Client: What surface of the target does this antibody Fv cover?

Consultant: A mostly helical patch on an interleukin family protein from Episquamata, where charged side chains lie beside hydrophobic ones. The structures and binding effects discussed here all come from computation, with nothing measured.

Client: Here are the sequences, numbered sequentially along each chain rather than by an antibody scheme.

Target: MNSLIAHVLLLLVLKNAHSQFIDCGHFSDNLPLRLRELRTTFNKIKDYFQDRDSELDTMLLKQDLLEDFKSYLGCQSVGEMIHFYLEDVLPKVSTDNPVKQDVDFLGNMLLDLRQLIKRCHRFFICERKNKTVKAVKDTYEKLQDKGIYKAIGEFDIFVDYIEQYLIMKMKN

Starting Fv: VH: QVQLQESGPGLVKPSQTLSLTCSFSGFSLDTSGTRVGWIRQPSGKGLEWLAHITYHNIKNYNPSLKSRLTISKDTSKNQVSLKITSVTAADTAVYFCAHMDDVPPPFDYWGQGTLVTVSS VL: DIQMTQSTSSLSASVGDRVTITCRASQSILSLLNWYQQKPGKAVKLLIYYANTLQSGVPSRFSGSGSGTDYTLTISSLQQEDFATYFCQQSLFSSSTFGQGTKLEIK

Structure prediction before any mutation:
Amino acid sequence: MNSLIAHVLLLLVLKNAHSQFIDCGHFSDNLPLRLRELRTTFNKIKDYFQDRDSELDTMLLKQDLLEDFKSYLGCQSVGEMIHFYLEDVLPKVSTDNPVKQDVDFLGNMLLDLRQLIKRCHRFFICERKNKTVKAVKDTYEKLQDKGIYKAIGEFDIFVDYIEQYLIMKMKN
Amino acid sequence: QVQLQESGPGLVKPSQTLSLTCSFSGFSLDTSGTRVGWIRQPSGKGLEWLAHITYHNIKNYNPSLKSRLTISKDTSKNQVSLKITSVTAADTAVYFCAHMDDVPPPFDYWGQGTLVTVSS
Amino acid sequence: DIQMTQSTSSLSASVGDRVTITCRASQSILSLLNWYQQKPGKAVKLLIYYANTLQSGVPSRFSGSGSGTDYTLTISSLQQEDFATYFCQQSLFSSSTFGQGTKLEIK
Repeated sequence: MNSLIAHVLLLLVLKNAHSQFIDCGHFSDNLPLRLRELRTTFNKIKDYFQDRDSELDTMLLKQDLLEDFKSYLGCQSVGEMIHFYLEDVLPKVSTDNPVKQDVDFLGNMLLDLRQLIKRCHRFFICERKNKTVKAVKDTYEKLQDKGIYKAIGEFDIFVDYIEQYLIMKMKN
Repeated sequence: QVQLQESGPGLVKPSQTLSLTCSFSGFSLDTSGTRVGWIRQPSGKGLEWLAHITYHNIKNYNPSLKSRLTISKDTSKNQVSLKITSVTAADTAVYFCAHMDDVPPPFDYWGQGTLVTVSS
Repeated sequence: DIQMTQSTSSLSASVGDRVTITCRASQSILSLLNWYQQKPGKAVKLLIYYANTLQSGVPSRFSGSGSGTDYTLTISSLQQEDFATYFCQQSLFSSSTFGQGTKLEIK
């Protein structure tokens, strides 16, 4: 009896561990719908931020960030960029801003996406510091109060970069 | 009004490079979320997606053809180009370009298509 | 790669009939499935996107249904102008795959 109970408990532990580390190469679990929802919500606010972005010669999200996302070390870069938007960018939108409600909705959807990616993050080593994300943050900080218009105005680029990361992971 | 028009050589010899141009109006490929794609249809067969390019220059290719395809854009001319290297008779098809958005629907406006024949 | 299969390559029906065209995906595509109509000599026309949403300007006799791997296009009362080839297409990510097409012949 103790051997059977121990065997059942081991199987339940292995099943639970497997469930928590479900194969990230099979991102058929609502992730495409999450990306669609992010894009749809951004389309409601994109004109507000893009029209107010005066820094036309500055690109925040450059090609080298995309290359980081597409590398097998991209899980840290994706996670750091989600953190950047959730902690440094979106909260700077004033509570009096006419689009604040849609910005908050975008943030909630980005939080949901972070949870899905965090479940997959544990299968990959994400310990390297990312110089490219640091460069993004440094550029954003130099823009001061203008930074939110640039950063939120490029949010669709960020979603497209996340999609390229997910496409790479599904093939592997 | 969104309109797309394909142009191409009509006839191409085997082993040469096929070059196609999509000229469009009613939208700009410097607008956030905008994409243009290429689809082909061999005679009597179905539709085959080839590639698309986004307004910020992300390119996606059909994996079975990727080594032979190059997509590019010229935003100032409202044009997207596709090159297919080392063509064979299997590349004989009607070639369409189409508008797509990163928010639905994905291929909502199509060109009329241009026939390309690969023949000696 | 996600394969899209339209098992019926040709279908004959009379004006007024209810017609159903089927499409199957090799894996779940989360209702990210579109339907297109192609008539000879005309541009391809989007009919339905996201499995069941009717494109603007498309007659209400067209409808879509399905989920997971199995999807259908229904024409509730076939009209003379509905003679065409119908394609399904998955749009799960930035890549796309079309079904082989189903040619609808009147009579």

What does light-chain F93R do?

Consultant: Phe93, in CDR-L3, rests against the target's Pro32, Leu35, Glu163, Leu166, Ile167 and Met170. The design ranks far lower than the start, which remains the reference, our best so far. No reliable pose emerges, but a charged arginine probably suits this largely hydrophobic site poorly.

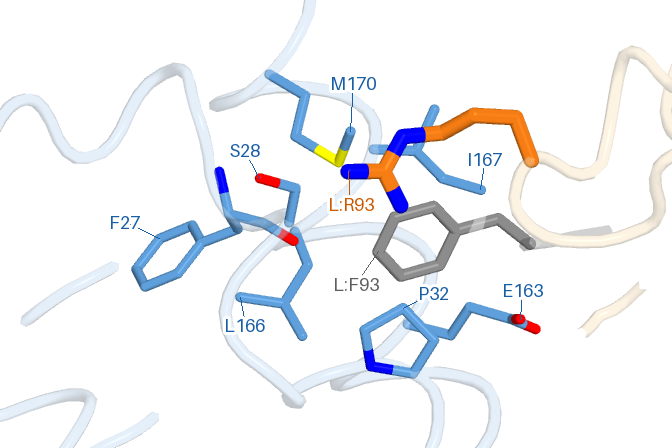
Light-chain F93R overlaid on the reference pose, with the old side chain gray, the new one orange and target residues, including Pro32, Leu166 and Met170, blue. Here and below, any dashes link polar atoms that lie close in one sampled model; a bond that most other predictions lack is treated as absent in the text.

Client: And heavy-chain S32R?

Consultant: Ser32, in CDR-H1, hydrogen-bonds to the target's Gln50 and Asp156, and through its backbone to Lys46. Predicted affinity falls sharply. The binding arrangement is uncertain, though arginine may simply be too long for the space serine occupies.

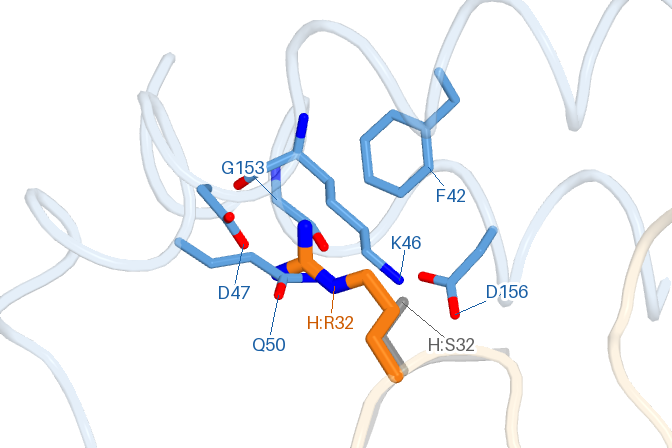
Heavy-chain S32R on the reference pose, near target Lys46, Gln50 and Asp156.

Client: What about heavy-chain S32F?

Consultant: It replaces the same serine, bonded to the target's Lys46, Gln50 and Asp156. The predicted loss is large, and the Fv cannot be placed with confidence. Phenylalanine is bulky and has no hydroxyl, so crowding and lost hydrogen bonds are both plausible causes.

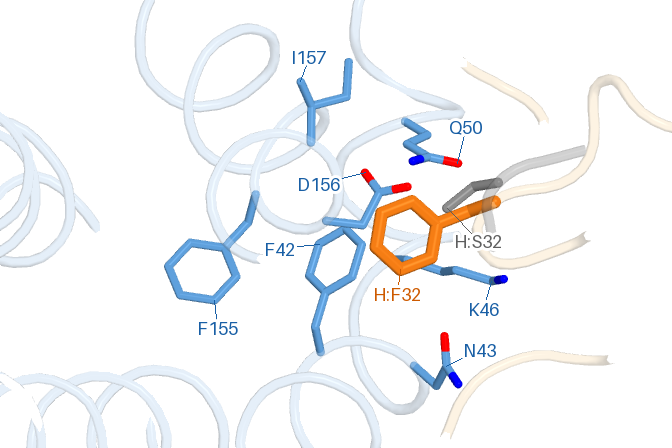
Heavy-chain S32F on the reference pose, among target Phe42, Lys46, Gln50 and Asp156.

Client: How does heavy-chain N60Y fare?

Consultant: Asn60, in CDR-H2, hydrogen-bonds to the target's Gln164. This design ranks higher and becomes the reference. Tyr60 hydrogen-bonds to the target's Asp160 and Glu163 and lies against Glu163, Gln164 and Ile167. The backbone of heavy-chain Lys59 now bonds to Gln164, although heavy-chain His56 and Ile58 give up some packing. Tyrosine likely helps by covering more of the helix while still offering a polar tip.

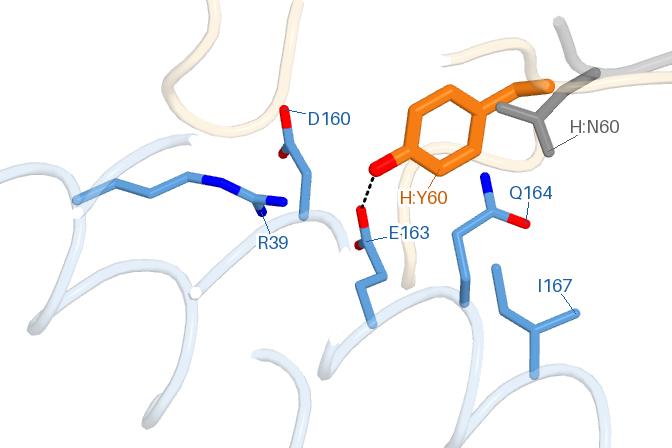
Heavy-chain N60Y beside target Asp160, Glu163, Gln164 and Ile167.

Client: What happens with light-chain F93E?

Consultant: In this reference, Phe93 keeps its earlier partners and also touches the target's Leu31. Glutamate is predicted to destabilize the complex greatly, leaving no dependable pose. Since both charges fare badly here, the likely problem is trading a hydrophobic ring for a group that prefers water.

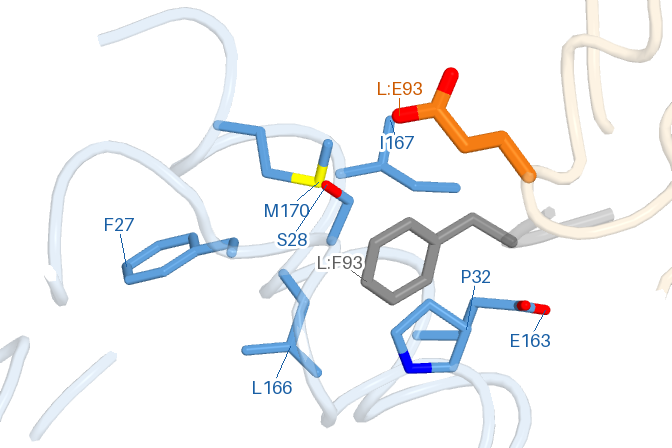
Light-chain F93E on the reference pose, facing target Pro32, Glu163, Leu166 and Ile167.

Client: And heavy-chain H56F/V103Y?

Consultant: His56, in CDR-H2, touches the target's Ile157, while Val103, in CDR-H3, leans on its Arg39. Predicted affinity is much lower for the pair. The new contacts are unresolved. Either larger side chain might crowd the interface, but their effects cannot be separated.

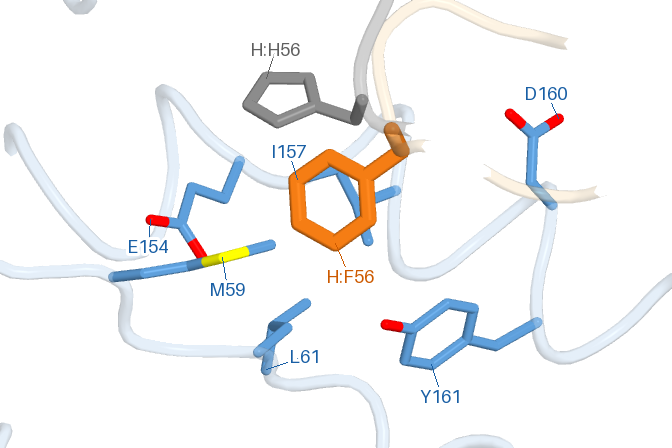
Heavy-chain H56F on the reference pose, near target Met59, Ile157 and Tyr161.

Client: What does light-chain Q27S do?

Consultant: Gln27, in CDR-L1, has no lasting contact with the target. Predicted affinity is essentially unchanged, so the reference stands. Ser27 finds no partner either, which probably explains the indifference, and light-chain Leu30 loses a contact with the target's Leu33 at no evident cost.

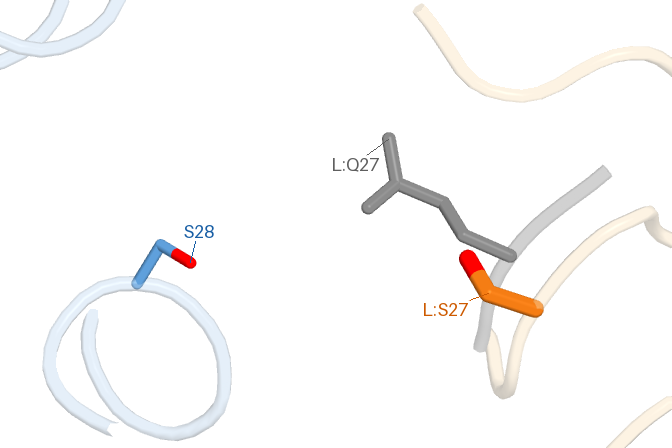
Light-chain Q27S with target Ser28.

Client: How about heavy-chain D30S/light-chain L30H?

Consultant: Asp30, in CDR-H1, makes no consistent target contact, while Leu30, in CDR-L1, sits against the target's Pro32 and Leu33. Predicted affinity rises, and both substitutions join N60Y in the reference. His30 rests on the target's Asp29 and hydrogen-bonds to its backbone. Ser30 remains unengaged, and heavy-chain Tyr60 loses its bond to the target's Asp160. The new loop contact may help, as may removing a negative charge from an Fv that faces several acidic residues, but neither substitution can be credited alone.

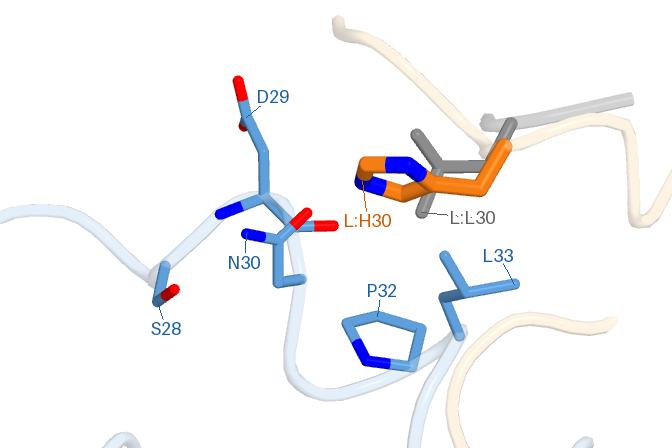
Light-chain L30H beside target Asp29, Pro32 and Leu33.

Client: What comes of heavy-chain Y55L?

Consultant: Tyr55, in CDR-H2, lies against the target's Asp156 and hydrogen-bonds to it. The result is a predicted loss. Leu55 keeps no hold on the target, and heavy-chain Ser32 loses its backbone bond to the target's Lys46, although heavy-chain Tyr60 regains its bond to Asp160. Leucine presumably misses tyrosine's reach and hydroxyl.

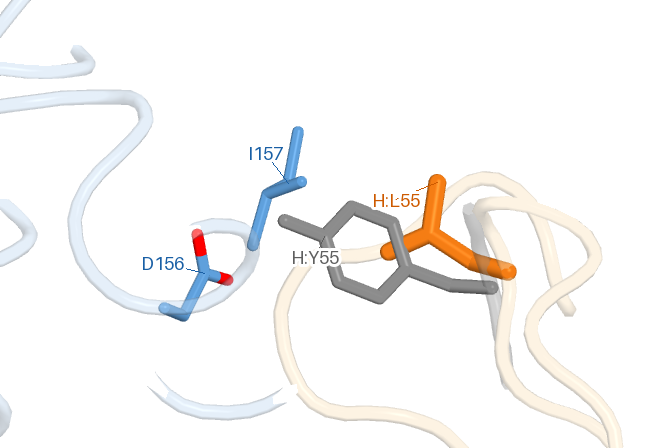
Heavy-chain Y55L with target Asp156 and Ile157.

Client: And heavy-chain V103P?

Consultant: Val103 touches the target's Arg39. The design ranks about level with the reference and is not carried forward. Pro103 meets the target's Asn43 instead, heavy-chain Asp102 forms a salt bridge with Arg39, and heavy-chain Tyr60 bonds to Asp160. The contacts do not explain why these additions bring no predicted gain.

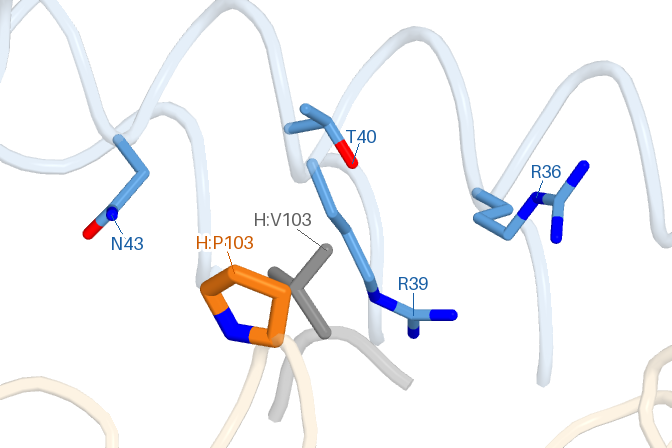
Heavy-chain V103P near target Arg39, Thr40 and Asn43.

Client: How does heavy-chain S32L fare?

Consultant: Ser32 still bonds to the target's Lys46, Gln50 and Asp156 in the reference. With leucine, the design ranks far lower. Leu32 touches Gln50 but makes none of those hydrogen bonds. Taken with arginine and phenylalanine, this suggests the position needs a small polar side chain.

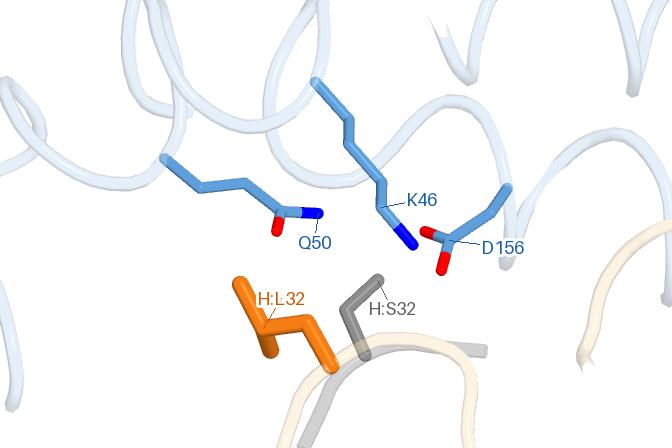
Heavy-chain S32L among target Lys46, Gln50 and Asp156.

Client: What about heavy-chain H56Y/I58D?

Consultant: His56 now contacts the target's Met59 and Ile157, and its CDR-H2 neighbor Ile58 nestles against Asp160, Tyr161 and Gln164. Together the substitutions bring a large predicted loss, with no trustworthy pose. Aspartate could sacrifice packing and repel the target's Asp160, and tyrosine may be too big, but the blame cannot be apportioned.

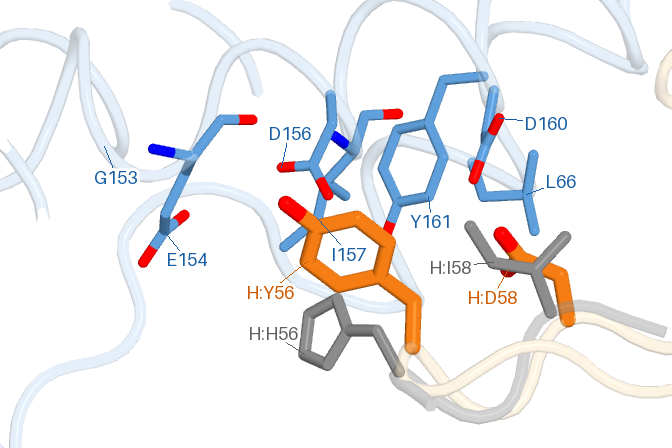
Heavy-chain H56Y/I58D on the reference pose, near target Ile157, Asp160 and Tyr161.

Client: And heavy-chain S32N/R35F?

Consultant: Ser32 has its bonds to the target's Lys46, Gln50 and Asp156. Arg35, also in CDR-H1, forms a salt bridge with the target's Asp160 while lying near its like-charged Arg39. Predicted affinity falls steeply, and the geometry is unclear. Even polar asparagine may be too large, or the missing salt bridge may dominate.

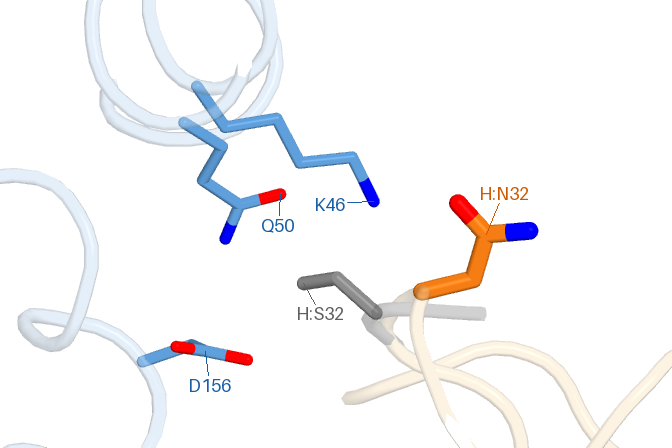
Heavy-chain S32N on the reference pose, with target Lys46, Gln50 and Asp156.

Client: What does heavy-chain T54K/light-chain S94K do?

Consultant: Thr54, in CDR-H2, only grazes the target's Asp160. Ser94, in CDR-L3, hydrogen-bonds to its Glu163 through both backbone and side chain. The pair is predicted to destabilize the complex severely. Lys54 gains salt bridges to the target's Asp156 and Asp160, while Lys94 loses touch with the target. Losing the Glu163 bonds may outweigh the new bridges, though fitting a lysine at position 54 could carry its own cost.

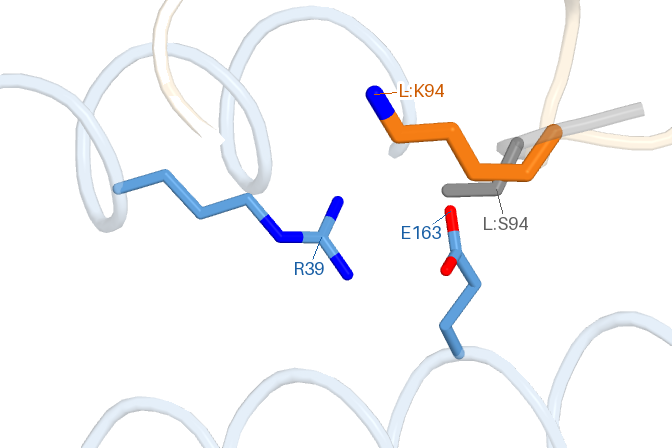
Light-chain S94K near target Arg39 and Glu163.

Client: Which design is best overall?

Consultant: The one with heavy-chain D30S/N60Y and light-chain L30H. It ranks far higher than the start, and its interface is predicted with confidence.

Its sequence: VH: QVQLQESGPGLVKPSQTLSLTCSFSGFSLSTSGTRVGWIRQPSGKGLEWLAHITYHNIKYYNPSLKSRLTISKDTSKNQVSLKITSVTAADTAVYFCAHMDDVPPPFDYWGQGTLVTVSS VL: DIQMTQSTSSLSASVGDRVTITCRASQSIHSLLNWYQQKPGKAVKLLIYYANTLQSGVPSRFSGSGSGTDYTLTISSLQQEDFATYFCQQSLFSSSTFGQGTKLEIK

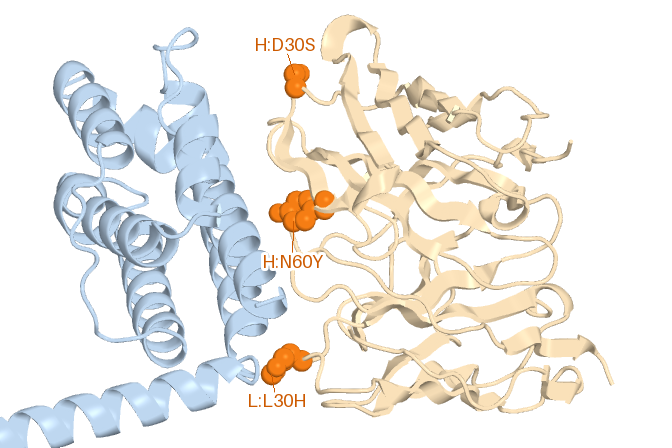
The whole final complex, with the target pale blue, the binder pale orange and side chains that differ from the start as orange spheres.

Client: So what does this target want from a binder?

Consultant: The predictions favor a hydrophobic ring at light-chain 93, against the patch around the target's Pro32, Leu166 and Met170, and a small polar serine at heavy-chain 32. They also favor tyrosines at heavy-chain 55 and 60, combining packing with hydrogen bonds to the target's Asp156 and Glu163.

Paired substitutions give less certain support to light-chain His30 with heavy-chain Ser30, and to keeping light-chain Ser94 and heavy-chain Arg35, His56 and Ile58. Light-chain 27 tolerates serine, and heavy-chain 103 tolerates proline.

The predictions argue against charge at light-chain 93, bulk at heavy-chain 32 and leucine at heavy-chain 55, and against assuming that an added salt bridge makes a better design.